# Reshaping a nanobody against a BED-type domain protein

The target was a BED-type domain-containing protein from Rotaria sp. Silwood1, and the sequence used may represent just one domain of it.

Target sequence: MDDVHMAEDNSEEEHVHVAPSTTTLTPTSSRRVRIKKRIFRTKWLLINEYSSWLQEIKHDSTKARCKACLKTFSVDCDGISAVEKHLNSNTHKKYMDLF

The binder was a nanobody of 120 residues, with this starting sequence: QVQLQESGGGLVQAGGSLRLSCAASGSTFGIIAMGWYRQAPGKEREFVAGINSFGFLKYADSVKGRFTISRDNDTVYLQMNSLKPEDTAVYYCAAVLLISEDDDHIPRYWGQGTQVTVSS

Co-folded model of the target and the binder:
Amino acid sequence: MDDVHMAEDNSEEEHVHVAPSTTTLTPTSSRRVRIKKRIFRTKWLLINEYSSWLQEIKHDSTKARCKACLKTFSVDCDGISAVEKHLNSNTHKKYMDLF
Amino acid sequence: QVQLQESGGGLVQAGGSLRLSCAASGSTFGIIAMGWYRQAPGKEREFVAGINSFGFLKYADSVKGRFTISRDNDTVYLQMNSLKPEDTAVYYCAAVLLISEDDDHIPRYWGQGTQVTVSS
């Protein structure tokens, strides 16, 4: 009954500084910063425009699934904006009207 | 190459319930959605309910809250509750095949239909 995997990693976004890779490459200081990874937020499932088709992928929080399109897409760069872009895509609209 | 066989139709009094089943057989690999349409005498065939391979559900407004679609492997079910005389129709199972993103044509296969008659 109790879910021992709390969603603490899913509830925050943060900037991560990655140590420079200096041994096999010629690094530049402008290329040393890791890109922040956004994650799927379960609260997105409560948004009316998303609730019928948006699905969490429990083993990969950097991705989301559209139940209408039968497709997986990344949220790691854009977060909720990736969901909104998918909602407005021609592919999503086509599959929402499949019937 | 896909065959659809409906069952479960019949005569029922208003307020009653029926459960339709549709079994898909043959080359079912390409089926991405299944659903139900109905056609009353003198009317065009209309959509009733659909379900895709990921569990996305869609219902016609006229049946929301009364009908429930479900799927178990290659069989789709339509539980019809609180039936009204207006629900009298031939009910057709439909299977929707894999869609190419470059092609807007959406092939469908149809069953032979099962009669549902709701008496007042």

The site combined the target's C-terminal helix (K94, Y95, M96 and L98) and terminal F99 with the strands and loop from R65 to K71 and the loop residues S52 and W53. At the start, the nanobody's CDR2 reached across these elements, CDR1 and CDR3 met the C-terminal end, and framework residue F47 lay against target F99.

Numbering runs sequentially along each chain and follows no antibody scheme. All structures and binding changes were computed, not measured in the laboratory.

## Round 1: S53D+I99P+S100D

Predicted affinity following S53D+I99P+S100D turned out about the same. In CDR2, D53 rested against target L70, which serine had only grazed. In CDR3, P99 brushed target K94 and Y95 where isoleucine had made no stable contact, but D100 lost the backbone hydrogen bond from S100 to target K94. Binder K58 also gained contact with target F99. These gains and losses may have cancelled, and the starting design was retained.

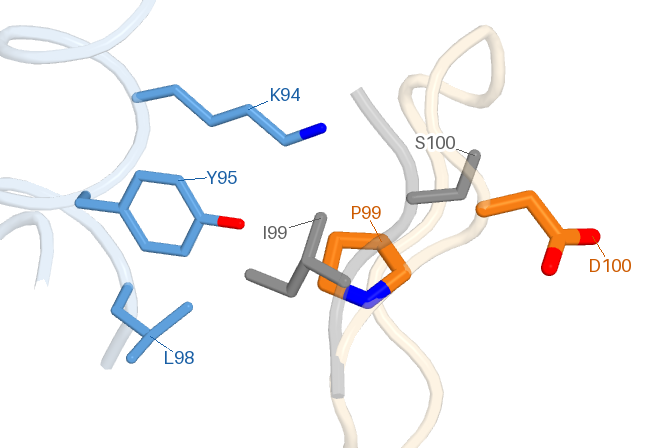
I99P+S100D near target K94, Y95 and L98, with old side chains in gray, new ones in orange and target residues in blue. These views use one predicted model apiece and draw its polar contacts as dashes; a bond that most other predictions lack is treated as absent in the text.

## Round 2: I51Y+F54V+I99L

For I51Y+F54V+I99L, the prediction was weaker binding than the starting design. In CDR2, F54 had covered target R65, K67 and L70, and I51 had skimmed target F99, while I99 in CDR3 had no lasting partner. The variant could not be placed reliably. A short valine or a bulky tyrosine could have spoiled the fit, but their effects were not separated, and all three swaps were dropped.

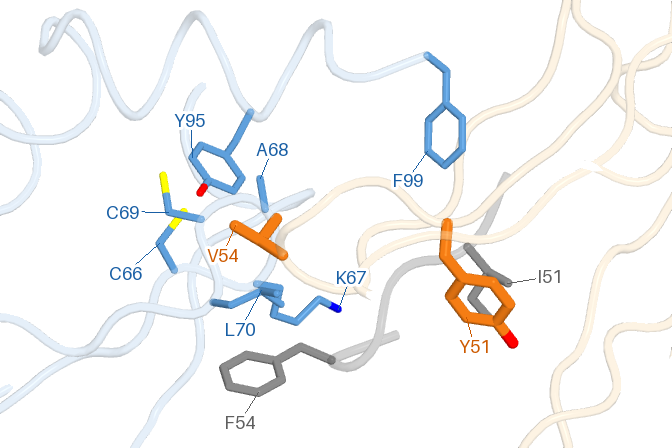
F54V+I51Y laid onto the earlier design's pose, beside target C66 to L70, Y95 and F99.

## Round 3: F56S

For binding to the target, F56S was predicted to be detrimental. This CDR2 phenylalanine had nestled among target S52, W53, K67, A68 and M96, bridging separate stretches of the chain. The serine variant gave no dependable model of the complex, but a small polar group probably could not replace the ring's broad nonpolar surface. F56 stayed.

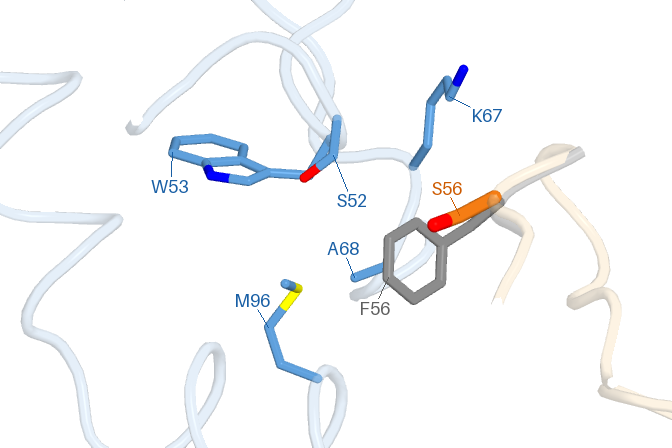
F56S laid onto the earlier design's pose, with target S52, W53, K67, A68 and M96.

## Round 4: I106F

I106F registered as a predicted gain in affinity. The isoleucine in CDR3 had reached only target L98, whereas phenylalanine also lay against K94 and Y95. The larger ring probably suited this face of the helix, where a leucine, a tyrosine and the hydrocarbon stem of a lysine all offer surface to bury. Elsewhere, binder K58 met target F99 and binder E101 formed a backbone hydrogen bond to target K94. This became the best design so far.

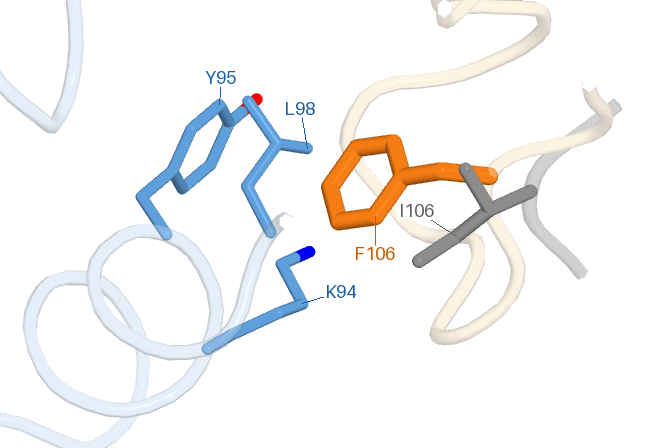
I106F beside target K94, Y95 and L98.

## Round 5: F54L+L98R

With F54L+L98R, predicted binding went up. L54 in CDR2 kept the phenylalanine's contacts with target R65, K67 and L70, suggesting that this patch did not require a ring. In CDR3, binder L98 had only grazed target Y95, while R98 hydrogen-bonded to it. That bond may have outweighed both the arginine's closeness to the positive target K71 and the loss of the bond from binder E101 to target K94. Neither swap was tested alone, and both were carried forward.

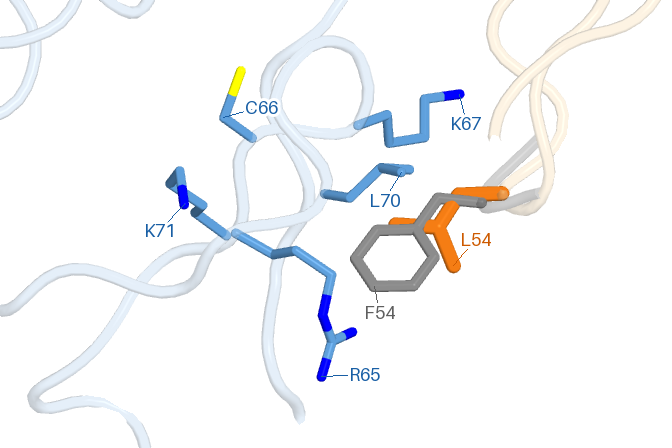
F54L with target R65, C66, K67, L70 and K71.

## Round 6: K58R

Computed affinity after K58R proved essentially unchanged. At this CDR2 position, lysine and arginine each donated a hydrogen bond to the backbone of target M96 and leaned on target F99. Both are long and positively charged, so they apparently did the same job. The best design so far kept K58.

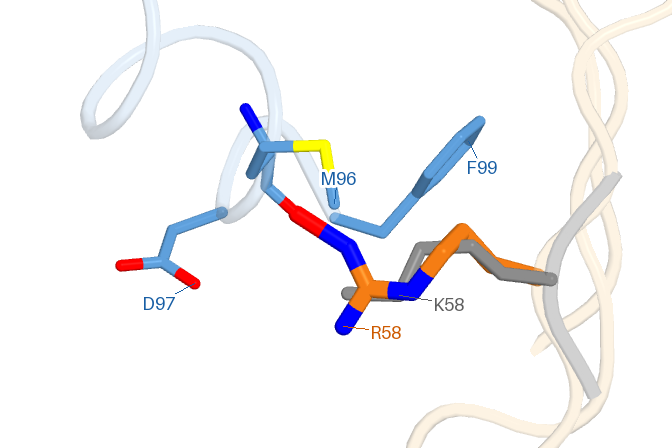
K58R beside target M96, D97 and F99.

## Round 7: V96M

The call on V96M was much weaker predicted binding than the best design so far. Binder V96, early in CDR3, had sat against target L98. No reliable pose emerged with methionine, so the cause was uncertain, although its longer side chain may have crowded a space that fitted compact valine. The swap was discarded.

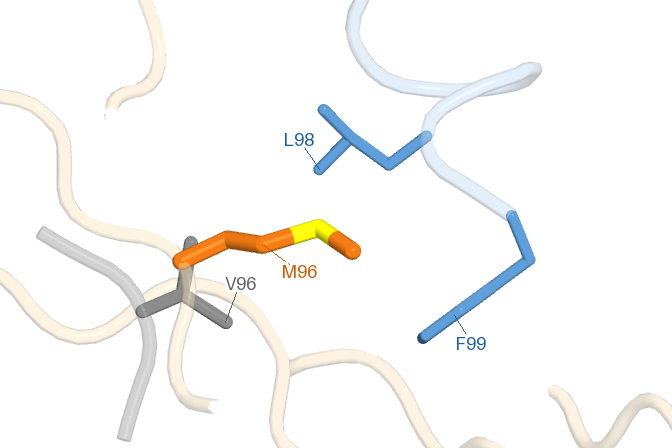
The binder swap V96M near target L98 and F99.

## Round 8: F29Y+A33I+K58R

F29Y+A33I+K58R was beneficial for modelled binding. In CDR1, position 29 made no stable contact before or after, while I33 extended the alanine's contact with target F99 to include L98. R58 in CDR2 kept the lysine's interactions and also pressed against target M96, and binder F56 now reached target F99. In exchange, binder I32 and V96 lost touch with target L98, and binder N52 lost its hydrogen bond to the backbone of target A68.

Since K58R alone had been neutral, the gain seemed to need at least one CDR1 swap. Fuller packing by I33 was a plausible reason, but it was not isolated. All three swaps entered the best design so far.

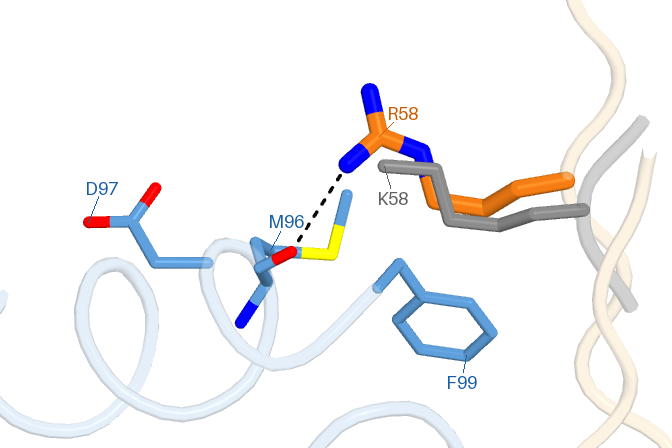
K58R, one of this round's swaps, with target M96, D97 and F99.

## Round 9: G50S+N52Q+L54V

G50S+N52Q+L54V registered as a large predicted loss of affinity. Within CDR2, G50 had lightly touched target F99, N52 had hydrogen-bonded to the backbone of target K67, and L54 had rested on target L70. The variant had no trustworthy pose. Crowding at 50, an overlong amide at 52 or reduced reach at 54 could each have contributed, and none of the swaps was kept.

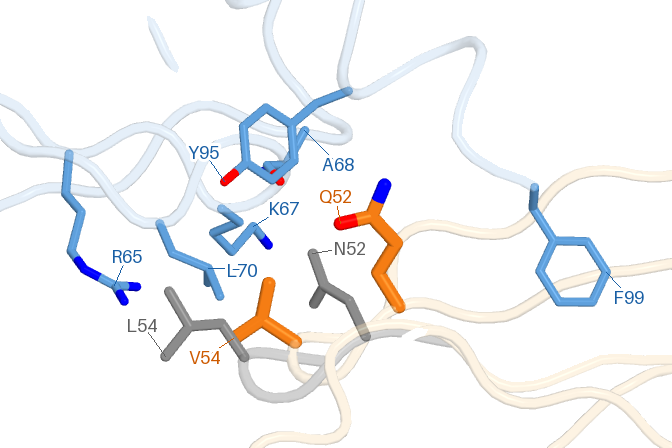
N52Q+L54V among target R65, K67, A68, L70, Y95 and F99.

## Round 10: I33Y+R58F

With I33Y+R58F, predicted binding went down sharply. I33 in CDR1 had fitted against target L98 and F99, and R58 in CDR2 had engaged target M96 and F99. The new contacts could not be established. Phenylalanine lacks arginine's hydrogen-bond donors, and tyrosine may have been too large at 33, so either could have been responsible. Both were dropped.

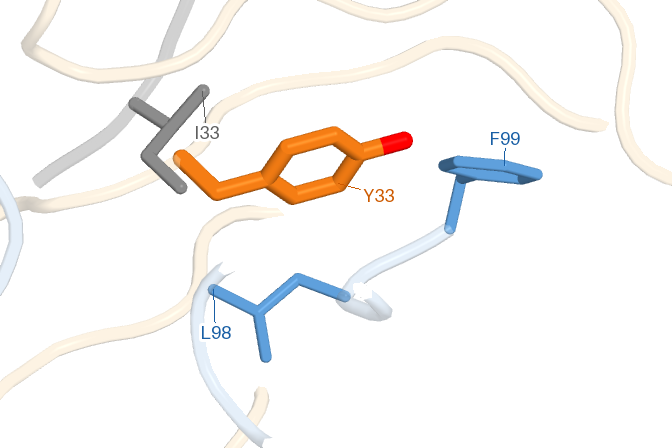
I33Y next to target L98 and F99.

## Round 11: F56A

Predicted affinity following F56A turned out far lower. By now the CDR2 ring touched target F99 as well as S52, W53, K67, A68 and M96. Trimming it to a methyl group presumably left that space unfilled, although the variant could not be positioned with confidence. As with serine, the swap was rejected.

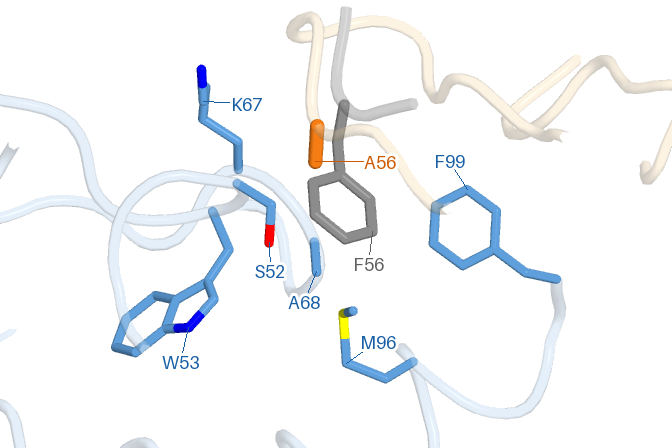
F56A among target S52, W53, K67, A68, M96 and F99.

## Round 12: G50R

For G50R, the prediction was greatly weakened binding. Where the CDR2 glycine had scarcely met target F99, arginine lay against it and hydrogen-bonded to its backbone. Binder R98 also regained a bond to target Y95. However, binder F47 lost its packing against target F99, as did binder R58 against target M96. The long side chain seemed to make its contacts at its neighbours' expense, and G50 was retained.

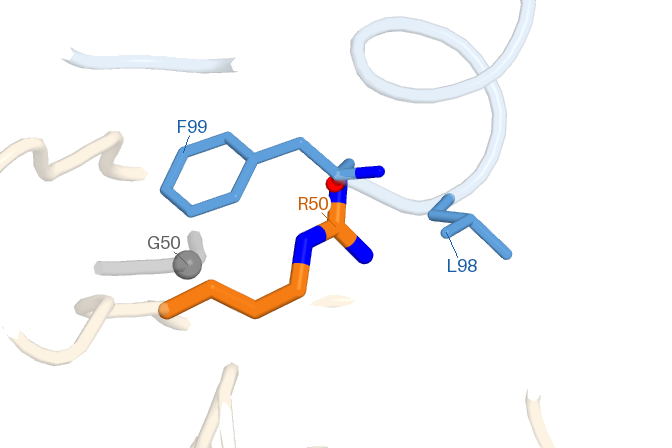
G50R beside target L98 and F99.

## Round 13: G50E

G50E was strongly detrimental to computed binding. Glycine's glancing contact with target F99 gave way to a model too uncertain to interpret. Because side chains of opposite charge had both fared badly, limited room at this CDR2 position was a likelier explanation than charge alone. Glycine again stayed.

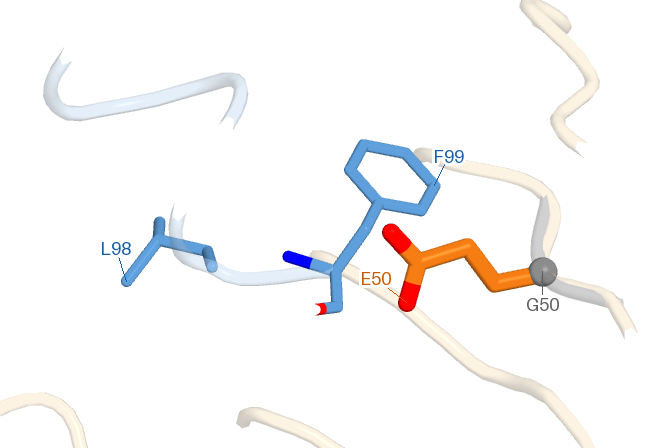
G50E laid onto the earlier design's pose, near target L98 and F99.

## Round 14: F56V

F56V registered as a predicted loss of affinity. Valine held on to target K67 and F99 but no longer reached S52, W53, A68 or M96. Binder R98 gained contact with target L70 and a hydrogen bond to Y95, without making up the difference. Hydrophobic character alone appeared insufficient at this CDR2 position, and the larger phenylalanine was kept.

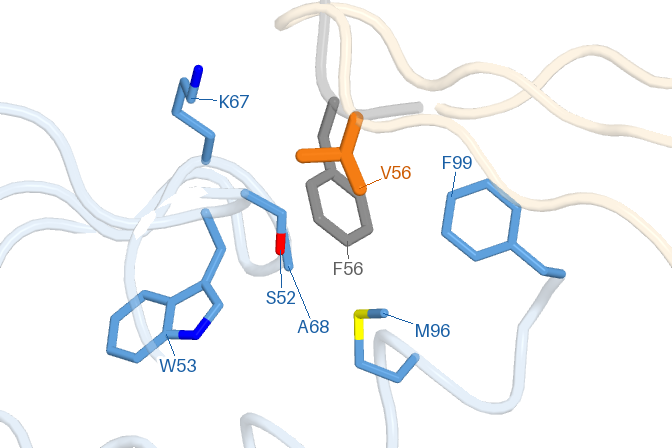
F56V with target S52, W53, K67, A68, M96 and F99.

## Round 15: I33V+F56P

With I33V+F56P, modelled binding fell steeply. V33 in CDR1 preserved the contacts with target L98 and F99, but P56 in CDR2 merely brushed F99, and the nanobody shifted. Binder N52 moved its hydrogen bond from the backbone of target K67 to that of L98 and met F99. Binder L54 slid from target L70 to A68, and R58 stopped packing against target M96.

Loss of the ring, perhaps compounded by proline's rigid backbone, would fit the other results at 56, though I33V could not be excluded. Neither swap was adopted.

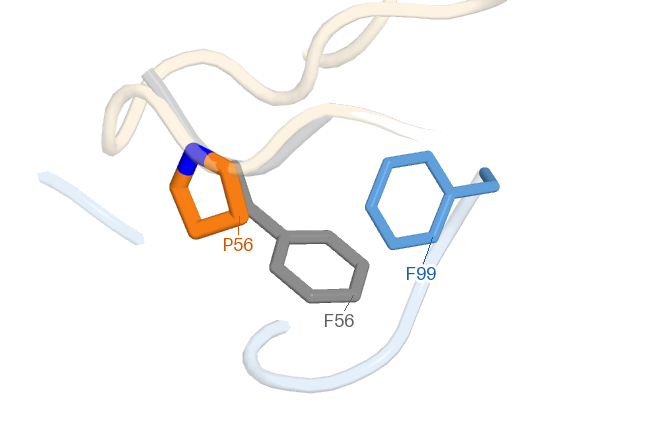
F56P near target F99, with the old binder laid onto the new pose.

## Round 16: N52T

Predicted affinity following N52T turned out higher. Threonine preserved the CDR2 asparagine's hydrogen bond to the backbone of target K67 and added packing against target A68 and F99. Its hydroxyl and methyl groups probably suited a spot where polar backbone adjoined nonpolar side chains. Target Y95 also gained contact with binder I32 and a hydrogen bond from binder R98. The swap was kept.

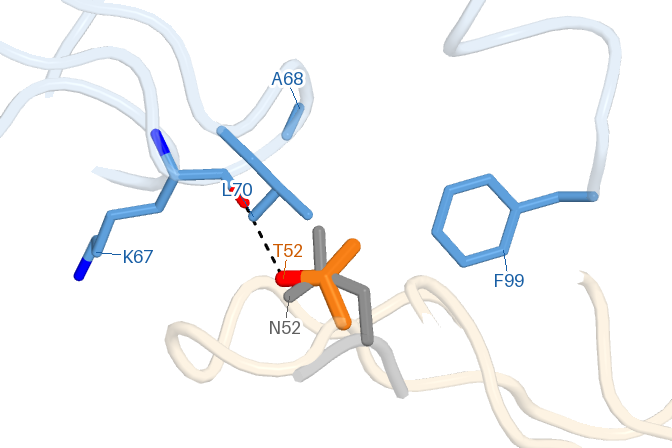
N52T with target K67, A68, L70 and F99.

## The final design and what the target favors

The best design overall carried F29Y+A33I+N52T+F54L+K58R+L98R+I106F. It was predicted to bind far better than the start, with a confidently modelled interface.

Final sequence: QVQLQESGGGLVQAGGSLRLSCAASGSTYGIIIMGWYRQAPGKEREFVAGITSLGFLRYADSVKGRFTISRDNDTVYLQMNSLKPEDTAVYYCAAVLRISEDDDHFPRYWGQGTQVTVSS

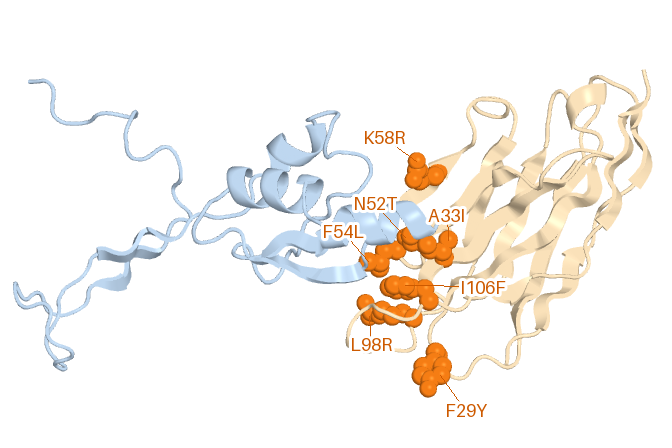
The whole final complex, with the target in pale blue, the binder in pale orange and side chains that differ from the start as orange spheres.

The predictions favored a binder that enclosed target L98 and F99 in nonpolar surface, supplied by I33, F47 and the rings at 56 and 106. The clearest evidence concerned those two rings: F106 covered more of the target helix than isoleucine did, and every smaller replacement of F56 accompanied a predicted loss. Leucine sufficed at binder position 54, against target R65, K67 and L70.

Around this core, the models favored hydrogen bonds to the target backbone, from a compact threonine at 52 to K67 and from lysine or arginine at 58 to M96. The unvaried binder residues R108 and D103 added, respectively, a bond to the backbone of target L98 and a salt bridge with target K71, while binder R98 and D103 both bonded to target Y95.

The predictions argued against shrinking binder F56, putting a long side chain in place of G50 or exchanging V96 for methionine. They also disfavored I51Y+F54V+I99L, G50S+N52Q+L54V and I33Y+R58F, although the share of each swap in those losses remained unresolved.